Scientist: Our target is the aconitase A/isopropylmalate dehydratase small subunit swivel domain-containing protein from Thermoplasmatales, possibly one domain of it, with this sequence: MNNINGRVWIFGDDINTDLMYPQICYTLPQEEKPYHAMEANRPGWAGMVRKGDIIIGGRNFGTGSSRPAADNLKNLGIVCVIAESINGLFLRNAVNSGLPALEIHGISGIAREGDTIVIDFVNSIIKNARTEEMINFKPLPAFLMEIIENGGIINILKNKGMLGKPL
The binder is a 72-residue minibinder, and its starting sequence is: MEKRFILTLEQFFEFVDELIEDVMDEEDVDLEKELYSRVGDFLGVKDNDGQPVIAKQMILNDDGSIEFIFEV

The predicted pose of the binder on its target:
């Protein structure tokens, strides 16, 4: 997977799926849903996001009910989520949506909001472009990385020729 | 005899989530094999002896649903 370079948004602990995919999104057209991400936590944030931005969260990122939160963030333009710890259901939903989600202990200490970080998936290193600080991370299992690299579960199945047409 | 079962995209993601949780720490995961061998249990599809049936085909429908076809 190619390196990701991106501007960082800092969020705290316990960012749940209700924050990433607010209840109003269930009533909205798909193209409007992303612009409501994080509104209850950080009003107006979605309007400031650019394609290629990265979220850094604290502990317990992605807790809460099953919602299409990872897809909502990806559609807004987020290219990676990094957190001190990530809820397993959110991790798997992010993989299914083709959004990398990295659990990295100590990540909160290496970047400030607005910094640019470089994520090197080949060497499993994150570097802060401003400070040149580096932190190693445990790569996701190769199986999950393959799904992400193909853009999610539906796309990998298409790319492998596994999806037939109706008879 | 073919049996067909249609999952909404949400149900398909629920199935895939269970699959990934079960296999994510295993070596040499074969996605195709795991999908076809596990979806019968997820859907409750059994043969005449009560054994799980392996799916033979997976179809993406125009409405986004996923259809599994079993030979029974």
């Amino acid at each position: 997977m190619n390196n990701i370079n991106g501007r960082v948004w800092i969020f705290g602990d316990d960012i749940n799926t209700d924050l990433m995919y607010p209840q109003i999104c269930y009533t909205l057209p798909q193209e409007e849903k992303p612009y409501h991400a994080m509104e209850a936590n950080r009003p107006g944030w979605a309007g400031m996001v650019r394609k290629g931005d990265i979220i850094i969260g604290g502990r317990n990122f992605g807790t809460g009910s099953s919602r299409p939160a990872a897809d909502n963030l990806k559609n807004l333009g987020i290219v990676c989520v990094i957190a001190e710890s990530i809820n397993g259901l959110f991790l798997r939903n992010a993989v299914n949506s083709g959004l990398p989600a990295l659990e990295i202990h100590g990540i909160s200490g290496i970047a400030r909001e607005g910094d640019t970080i470089v994520i090197d998936f080949v060497n499993s290193i994150i570097k802060n472009a401003r400070t040149e600080e580096m932190i190693n991370f445990k790569p996701l299992p190769a199986f999950l990385m393959e799904i992400i690299e193909n853009g999610g579960i539906i796309n990998i199945l298409k790319n492998k020729g596994m999806l037939g047409k109706p008879l | 005899m073919e049996k067909r079962f249609i999952l909404t995209l949400e149900q398909f993601f629920e199935f895939v989530d269970e699959l990934i949780e079960d296999v994510m720490d295993e070596e040499d995961v074969d996605l195709e094999k795991e999908l076809y061998s596990r979806v019968g249990d997820f859907l409750g599809v059994k043969d005449n002896d009560g054994q799980p049936v392996i799916a033979k085909q997976m179809i993406l429908n125009d409405d986004g649903s996923i259809e599994f076809i079993f030979e029974v």
Where on the target does it sit?

Colleague: On a largely greasy surface. The target's helices supply F143, L144, I147, I153, I154, I156 and L157, with R92 and N96 as polar neighbours. A target loop running from M162 to L167 forms the other edge. The binder covers this with helix 1, the loop after it, helix 2 and strand 2. Keep in mind that everything here, structures and binding effects alike, is computed; nothing has been measured, so whether any of these designs binds is unknown.

Scientist: Then the starting design is the first reference. Trial 1 is V16->A, in helix 1. What does trimming that side chain do?

Colleague: Computed binding stays about level, so the reference is unchanged. V16 rests on the target's I153, while A16 only grazes I153 and N96. Nearby, the binder's F13 picks up I154, and I20 trades L144 for I147. Perhaps alanine, though smaller, is still greasy enough here.

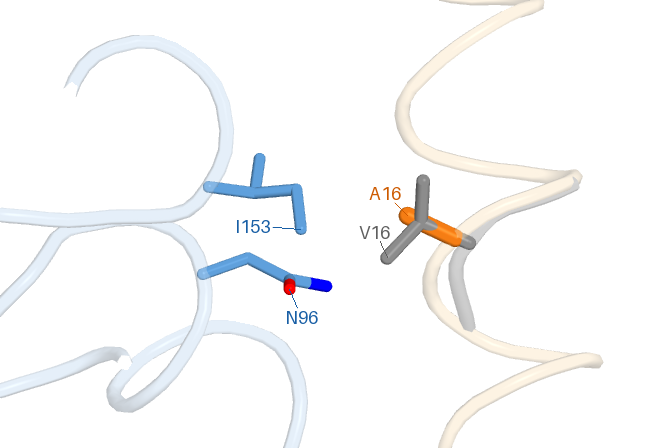
V16->A in close-up, with the old side chain in gray, the new one in orange and the target's N96 and I153 in blue. Each close-up shows one of several predicted models, with close polar atoms joined by dashes; only those that persist from model to model count as bonds in the text.

Scientist: Trial 2 is I20->N, one helical turn further along helix 1. It puts a polar amide where there was a hydrocarbon.

Colleague: Computed binding goes down sharply, and the reference stays. I20 lies against the target's R92 and L144. With N20 the model gives no dependable placement of the binder, so no new contacts can be read. A likely reason is that a polar side chain is a poor match for this greasy spot.

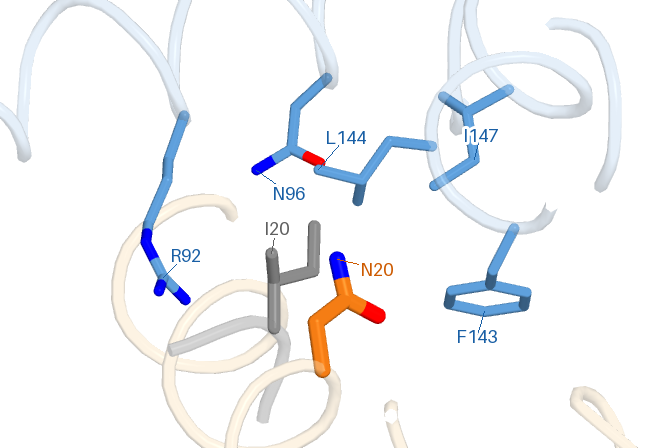
I20->N in close-up, with the target's R92, N96, F143, L144 and I147.

Scientist: Trial 3 is M24->L, in the loop after helix 1. Both side chains are hydrophobic, but the shapes differ.

Colleague: Down goes computed binding, clearly though not drastically, and the substitution is dropped. M24 touches the target's L144; L24 turns up against P141 instead. Elsewhere on the binder, L31 lets go of F143 and L35 of L157. Leucine is shorter and less flexible than methionine, which may be why it fails to keep the original contact.

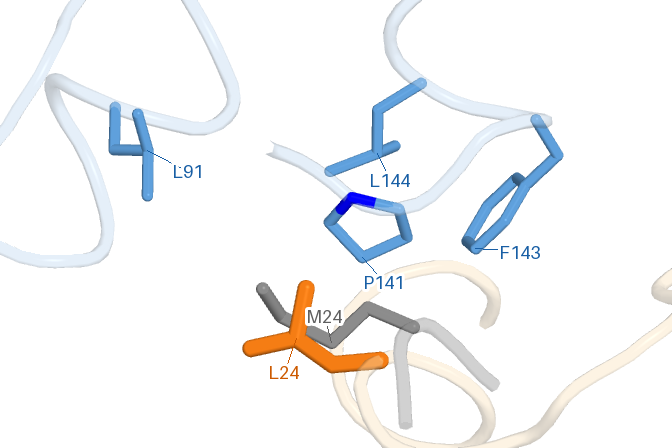
M24->L in close-up, with the target's L91, P141, F143 and L144.

Scientist: Trial 4 is L60->P, in strand 2 of the binder.

Colleague: There is a large fall in computed binding, so the reference holds. L60 has two roles: its side chain meets the target's L163, and its backbone hydrogen-bonds with the backbone of G164. P60 keeps the first and loses the second. The binder's I59 also loses G164 and K165, and M24 loses L144, although I20 gains F143. Proline generally suits a hydrogen-bonded strand badly, and that probably accounts for much of the damage.

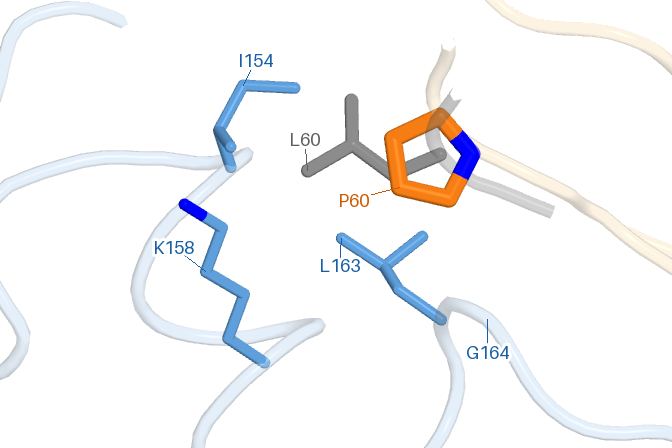
L60->P in close-up, with the target's I154, K158, L163 and G164.

Scientist: Trial 5 is V29->R, in the loop leading into helix 2. That swaps a small hydrophobic side chain for a long, charged one.

Colleague: Computed binding drops a long way, and the substitution isn't kept. V29 sits on the target's F143, whereas R29 has no lasting contact with the target at all. The charge is the likely problem, since arginine gains little from leaving water for a greasy neighbour.

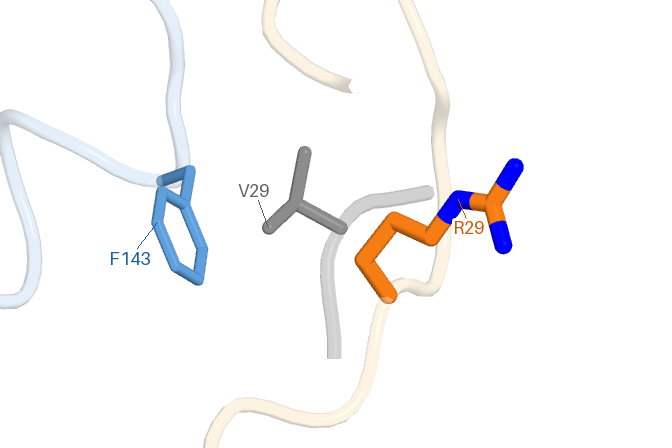
V29->R in close-up, with the target's F143.

Scientist: Trial 6 returns to helix 1 with I20->E. There is an arginine on the target close by, so could an acid find a partner?

Colleague: Not according to the prediction: computed binding is far lower, and the reference remains. E20 does form a hydrogen bond with the target's N96 and lies against F143 and L144, but it gives up I20's contact with R92. On the binder, F13 gains N96 and D17 gains L89, while M24 loses L144 and I59 loses K165 and P166. The new hydrogen bond apparently doesn't repay the cost of placing a charge among hydrophobic side chains.

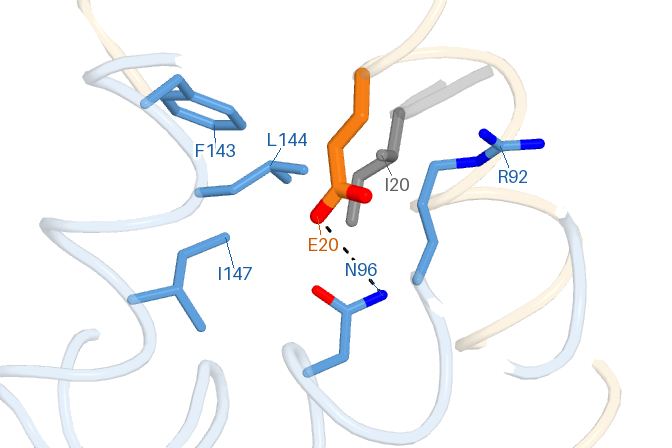
I20->E in close-up, with the target's R92, N96, F143, L144 and I147.

Scientist: Trial 7 is Y36->F, in helix 2. The only difference is a hydroxyl group.

Colleague: Computed binding goes up, and the design carrying F36 becomes the reference. The contacts don't say why. Y36 is only just within reach of the target's M162, F36 has no steady contact, and the binder's F12 even loses I153. One tentative reading is that phenylalanine, being less polar, is easier to accommodate at this spot.

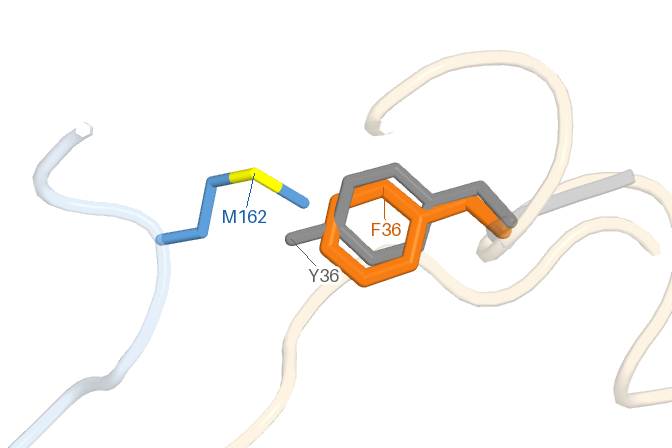
Y36->F in close-up, with the target's M162.

Scientist: From here on, F36 is in place. Trial 8 is K56->E, in strand 2, which reverses a charge.

Colleague: It costs computed binding, and the reference stays with K56. Neither K56 nor E56 steadily touches the target, so any effect must be indirect. What changes is elsewhere on the binder: E21 loses its salt bridge with the target's R92, and M24 loses L144. The charge reversal might be felt at a distance, but the contacts can't settle that.

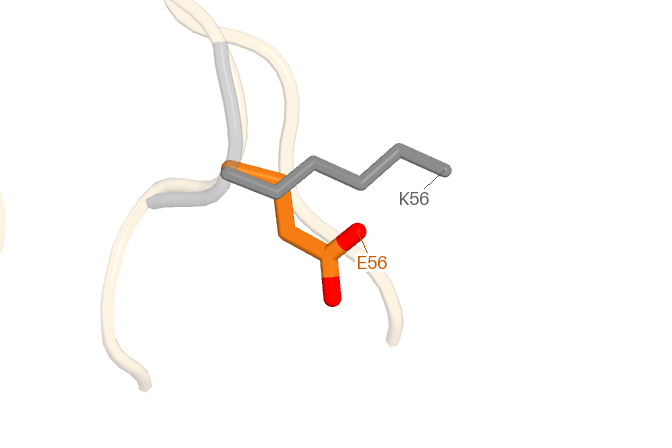
K56->E in close-up, with no target residue close enough to be drawn.

Scientist: Trial 9 is F12->I, near the start of helix 1, where an aromatic ring gives way to a branched aliphatic side chain.

Colleague: A steep loss in computed binding, so F12 stays. In the reference, F12 covers the target's I154 and L157; I12 merely brushes I154. The binder's L31 moves too, gaining I147 but giving up F143, I153 and L157, while F13 gains N96. Isoleucine is smaller than phenylalanine, and it probably leaves part of the greasy surface uncovered.

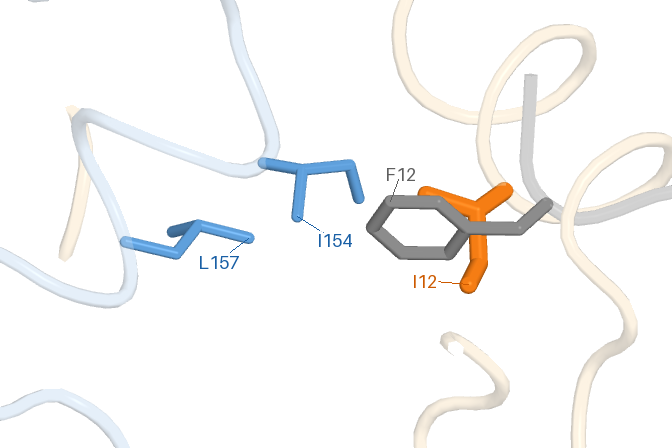
F12->I in close-up, with the target's I154 and L157.

Scientist: Trial 10 is I20->Q. It is polar again, but longer than asparagine and without glutamate's charge.

Colleague: Computed binding again falls heavily, and the reference is kept. I20 rests on the target's R92 here, and with Q20 the predicted placement is too uncertain to read any contacts. Since Q20 is uncharged, charge can't be the whole story at this position; polarity is the simpler explanation.

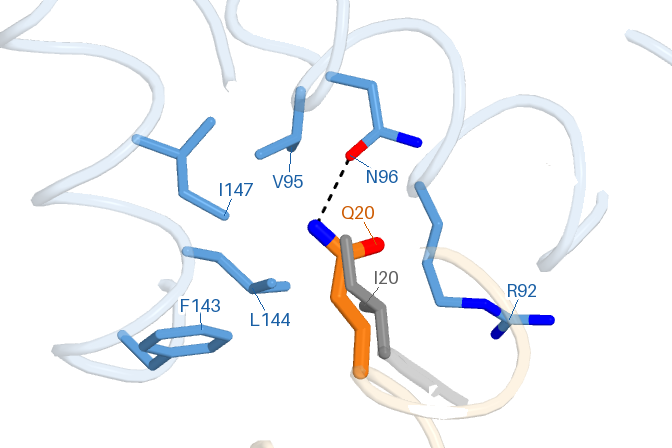
I20->Q in close-up, with the target's R92, V95, N96, F143, L144 and I147.

Scientist: Trial 11 is F13->L, right beside F12 in helix 1.

Colleague: This one raises computed binding, and L13 joins F36 in the reference. The local contact actually thins: F13 sits on the target's I153, and L13 only skims I153 and N96. Elsewhere on the binder, M24 gains F143 while L31 loses F143 and L157. That tally doesn't explain a gain. Perhaps the smaller leucine is simply easier to fit at this edge.

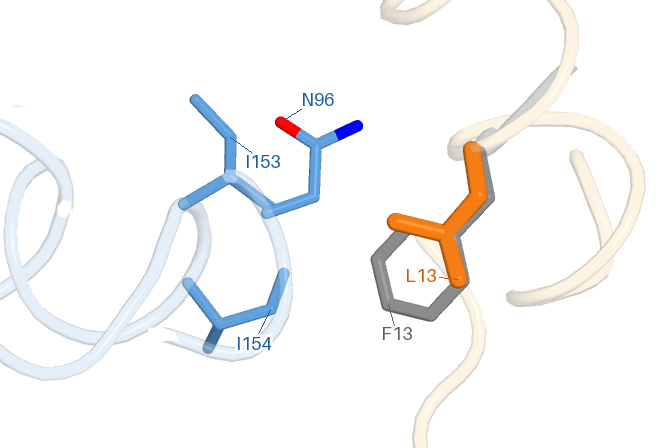
F13->L in close-up, with the target's N96, I153 and I154.

Scientist: So the reference now has F36 and L13. Trial 12 revisits the loop before helix 2 with V29->W, large and aromatic.

Colleague: Computed binding goes down, though less severely than with R29, and V29 stays. Both V29 and W29 lie against the target's F143, and the binder's L31 gains L157, so no lost contact accounts for the drop. Tryptophan's bulk may be hard to house in this loop.

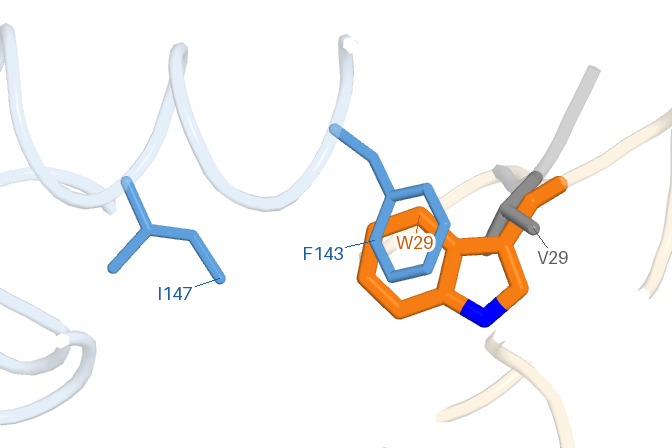
V29->W in close-up, with the target's F143 and I147.

Scientist: Trial 13 is V23->L, at the end of helix 1, which makes a hydrophobic side chain slightly larger.

Colleague: No real change in computed binding, and the reference stands. V23 and L23 both rest on the target's F143. Around them, the binder's F36 gains M162, M24 loses F143 and L31 loses I153. Either aliphatic side chain seems able to do this job.

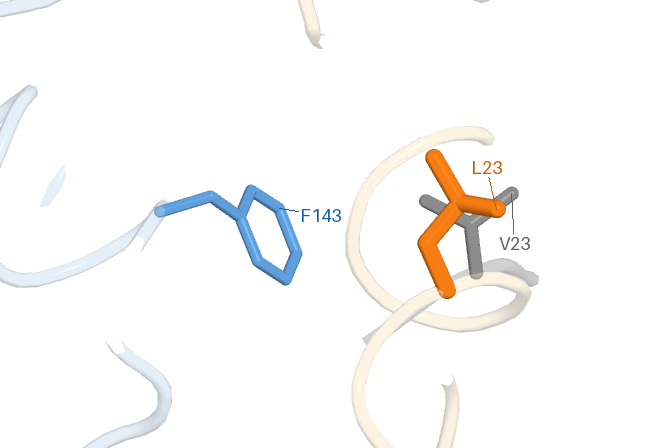
V23->L in close-up, with the target's F143.

Scientist: Trial 14 is E21->L, in helix 1. It removes an acid that faces the target.

Colleague: Computed binding holds roughly steady, so the reference keeps E21. E21 touches the target's R92 and forms a salt bridge with it; L21 keeps the touch and loses the salt bridge. On the binder, L31 gains F143 and L157, and M24 loses F143. D17 still has its own salt bridge with R92, which may be why this loss is tolerated.

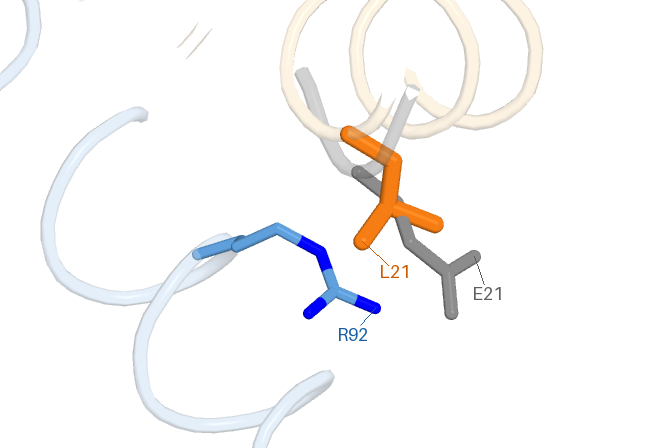
E21->L in close-up, with the target's R92.

Scientist: Trial 15 is I59->L, in strand 2, between M58 and L60.

Colleague: Little moves in computed binding, and the reference is unchanged. I59 reaches the target's G164, K165 and P166, while L59 keeps only G164. The binder's L31 gains F143 as M24 loses it. The two side chains are similar in size and greasiness, which fits the small effect.

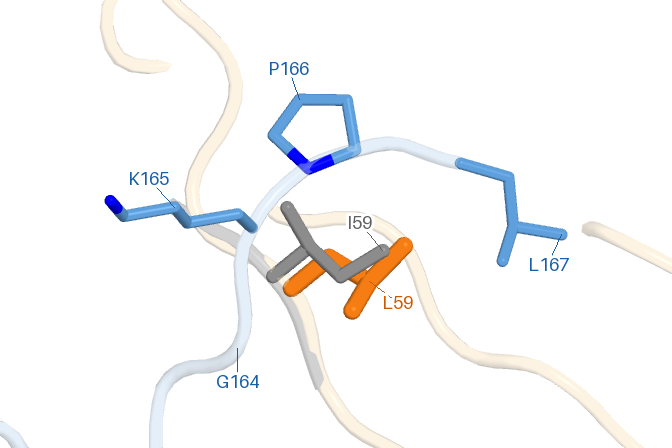
I59->L in close-up, with the target's G164, K165, P166 and L167.

Scientist: Trial 16 is I20->V. This time the side chain stays hydrophobic and just gets shorter.

Colleague: About even in computed binding, so I20 remains in the reference. I20 contacts the target's R92 and L144; V20 keeps R92 only. The binder's L31 picks up F143, L157 and K160 but loses I153, while L9 loses I154 and M24 loses F143. Set beside the asparagine, glutamate and glutamine versions, this suggests that a hydrophobic side chain matters more here than its exact size.

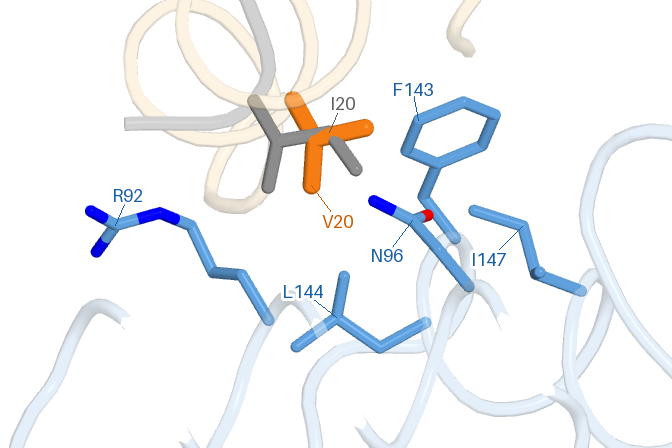
I20->V in close-up, with the target's R92, N96, F143, L144 and I147.

Scientist: Trial 17 is V16->G, which takes the side chain away entirely.

Colleague: Computed binding plunges, and V16 stays. V16 sits on the target's I153. G16 has no side chain to put there, though its backbone forms a hydrogen bond with N96. The binder's D17 also gains a hydrogen bond with N96 but loses its salt bridge with R92. L31 exchanges I153 for F143 and L157, and M24 loses F143. Glycine tends to loosen helices, unlike alanine, which could explain why the two versions fare so differently.

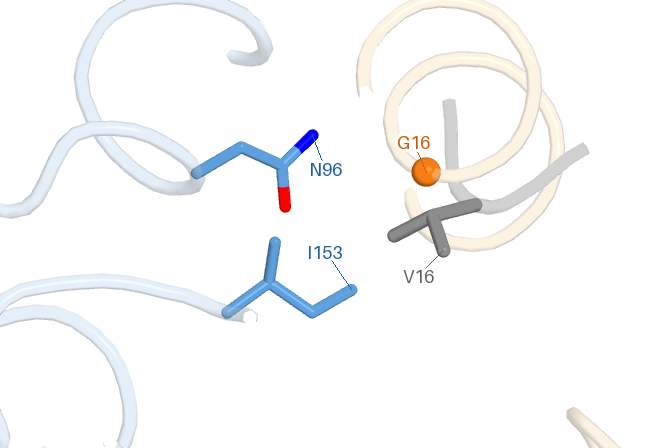
V16->G in close-up, with the target's N96 and I153.

Scientist: Trial 18 is E21->N, in helix 1, polar but uncharged.

Colleague: Computed binding barely shifts, and the reference is kept. The salt bridge between E21 and the target's R92 gives way to a hydrogen bond from N21, which still lies against R92. With the leucine result, it appears that a charge at this position is optional.

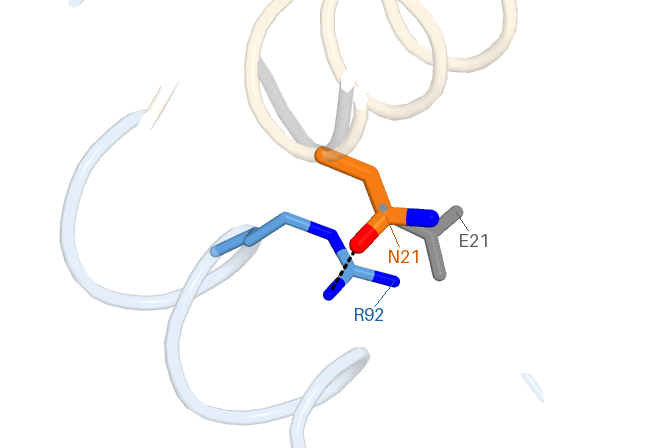
E21->N in close-up, with the target's R92.

Scientist: Trial 19 is E32->A, in helix 2, which cuts an acid down to a methyl group.

Colleague: Roughly no difference in computed binding, so E32 stays. Both E32 and A32 touch the target's M162, and the binder's F36 gains a contact with it as well. The acid's charge seems to add little here.

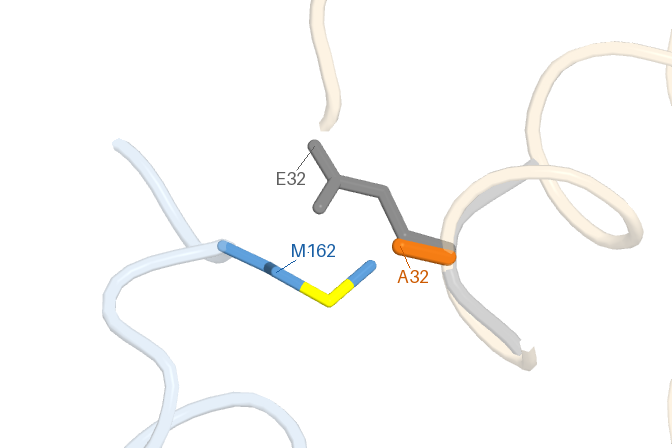
E32->A in close-up, with the target's M162.

Scientist: That was the last trial. Which design comes out on top?

Colleague: The one from trial 11, which carries Y36->F and F13->L. Its computed binding is better than the starting design's, and its interface is predicted with confidence.
The final sequence is: MEKRFILTLEQFLEFVDELIEDVMDEEDVDLEKELFSRVGDFLGVKDNDGQPVIAKQMILNDDGSIEFIFEV

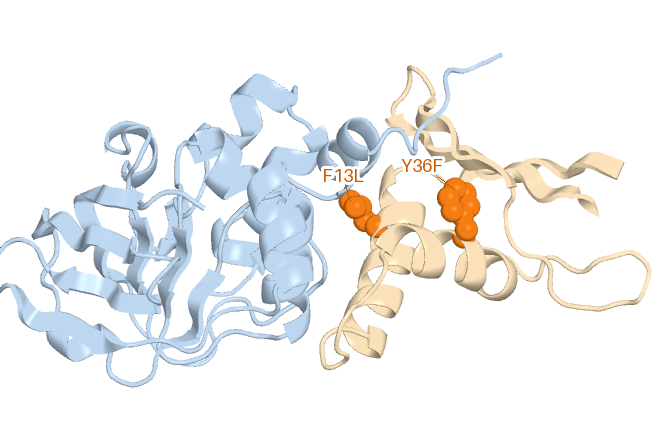
The whole final complex, with the target in pale blue, the binder in pale orange and the side chains that differ from the start as orange spheres.

Scientist: What does this target want from a binder?

Colleague: Above all, the predictions favor a hydrophobic helix 1. Position 20 should be aliphatic: isoleucine and valine score alike, while asparagine, glutamine and glutamate all do badly. Position 12 favors phenylalanine over isoleucine, to cover the target's I154 and L157. At position 16, valine or alanine will do, but glycine is to be avoided. Position 23 accepts valine or leucine against F143.

Scientist: And the loop and the strand?

Colleague: In the loops, the predictions favor methionine over leucine at 24, and a small valine at 29 rather than arginine or tryptophan. In strand 2, keep proline out of position 60, where the backbone pairs with the target's G164. Position 59 takes isoleucine or leucine. K56 is better not turned into glutamate, though the reason is unclear.

Scientist: What about charges near R92?

Colleague: An acid at 21 is allowed but not required, since leucine and asparagine do about as well. D17 keeps its salt bridge with R92 in the final design, but it was never substituted, so its own worth is untested. Position 32 likewise tolerates losing its acid.

Scientist: And the substitutions that helped?

Colleague: F36 and L13 each raised computed binding when introduced alone, yet neither gained a firm contact with the target. So the advice there is modest: the predictions favor those side chains in this binder, for reasons the contacts don't reveal. More contact isn't automatically better, and a new hydrogen bond doesn't rescue a polar side chain placed in a greasy spot.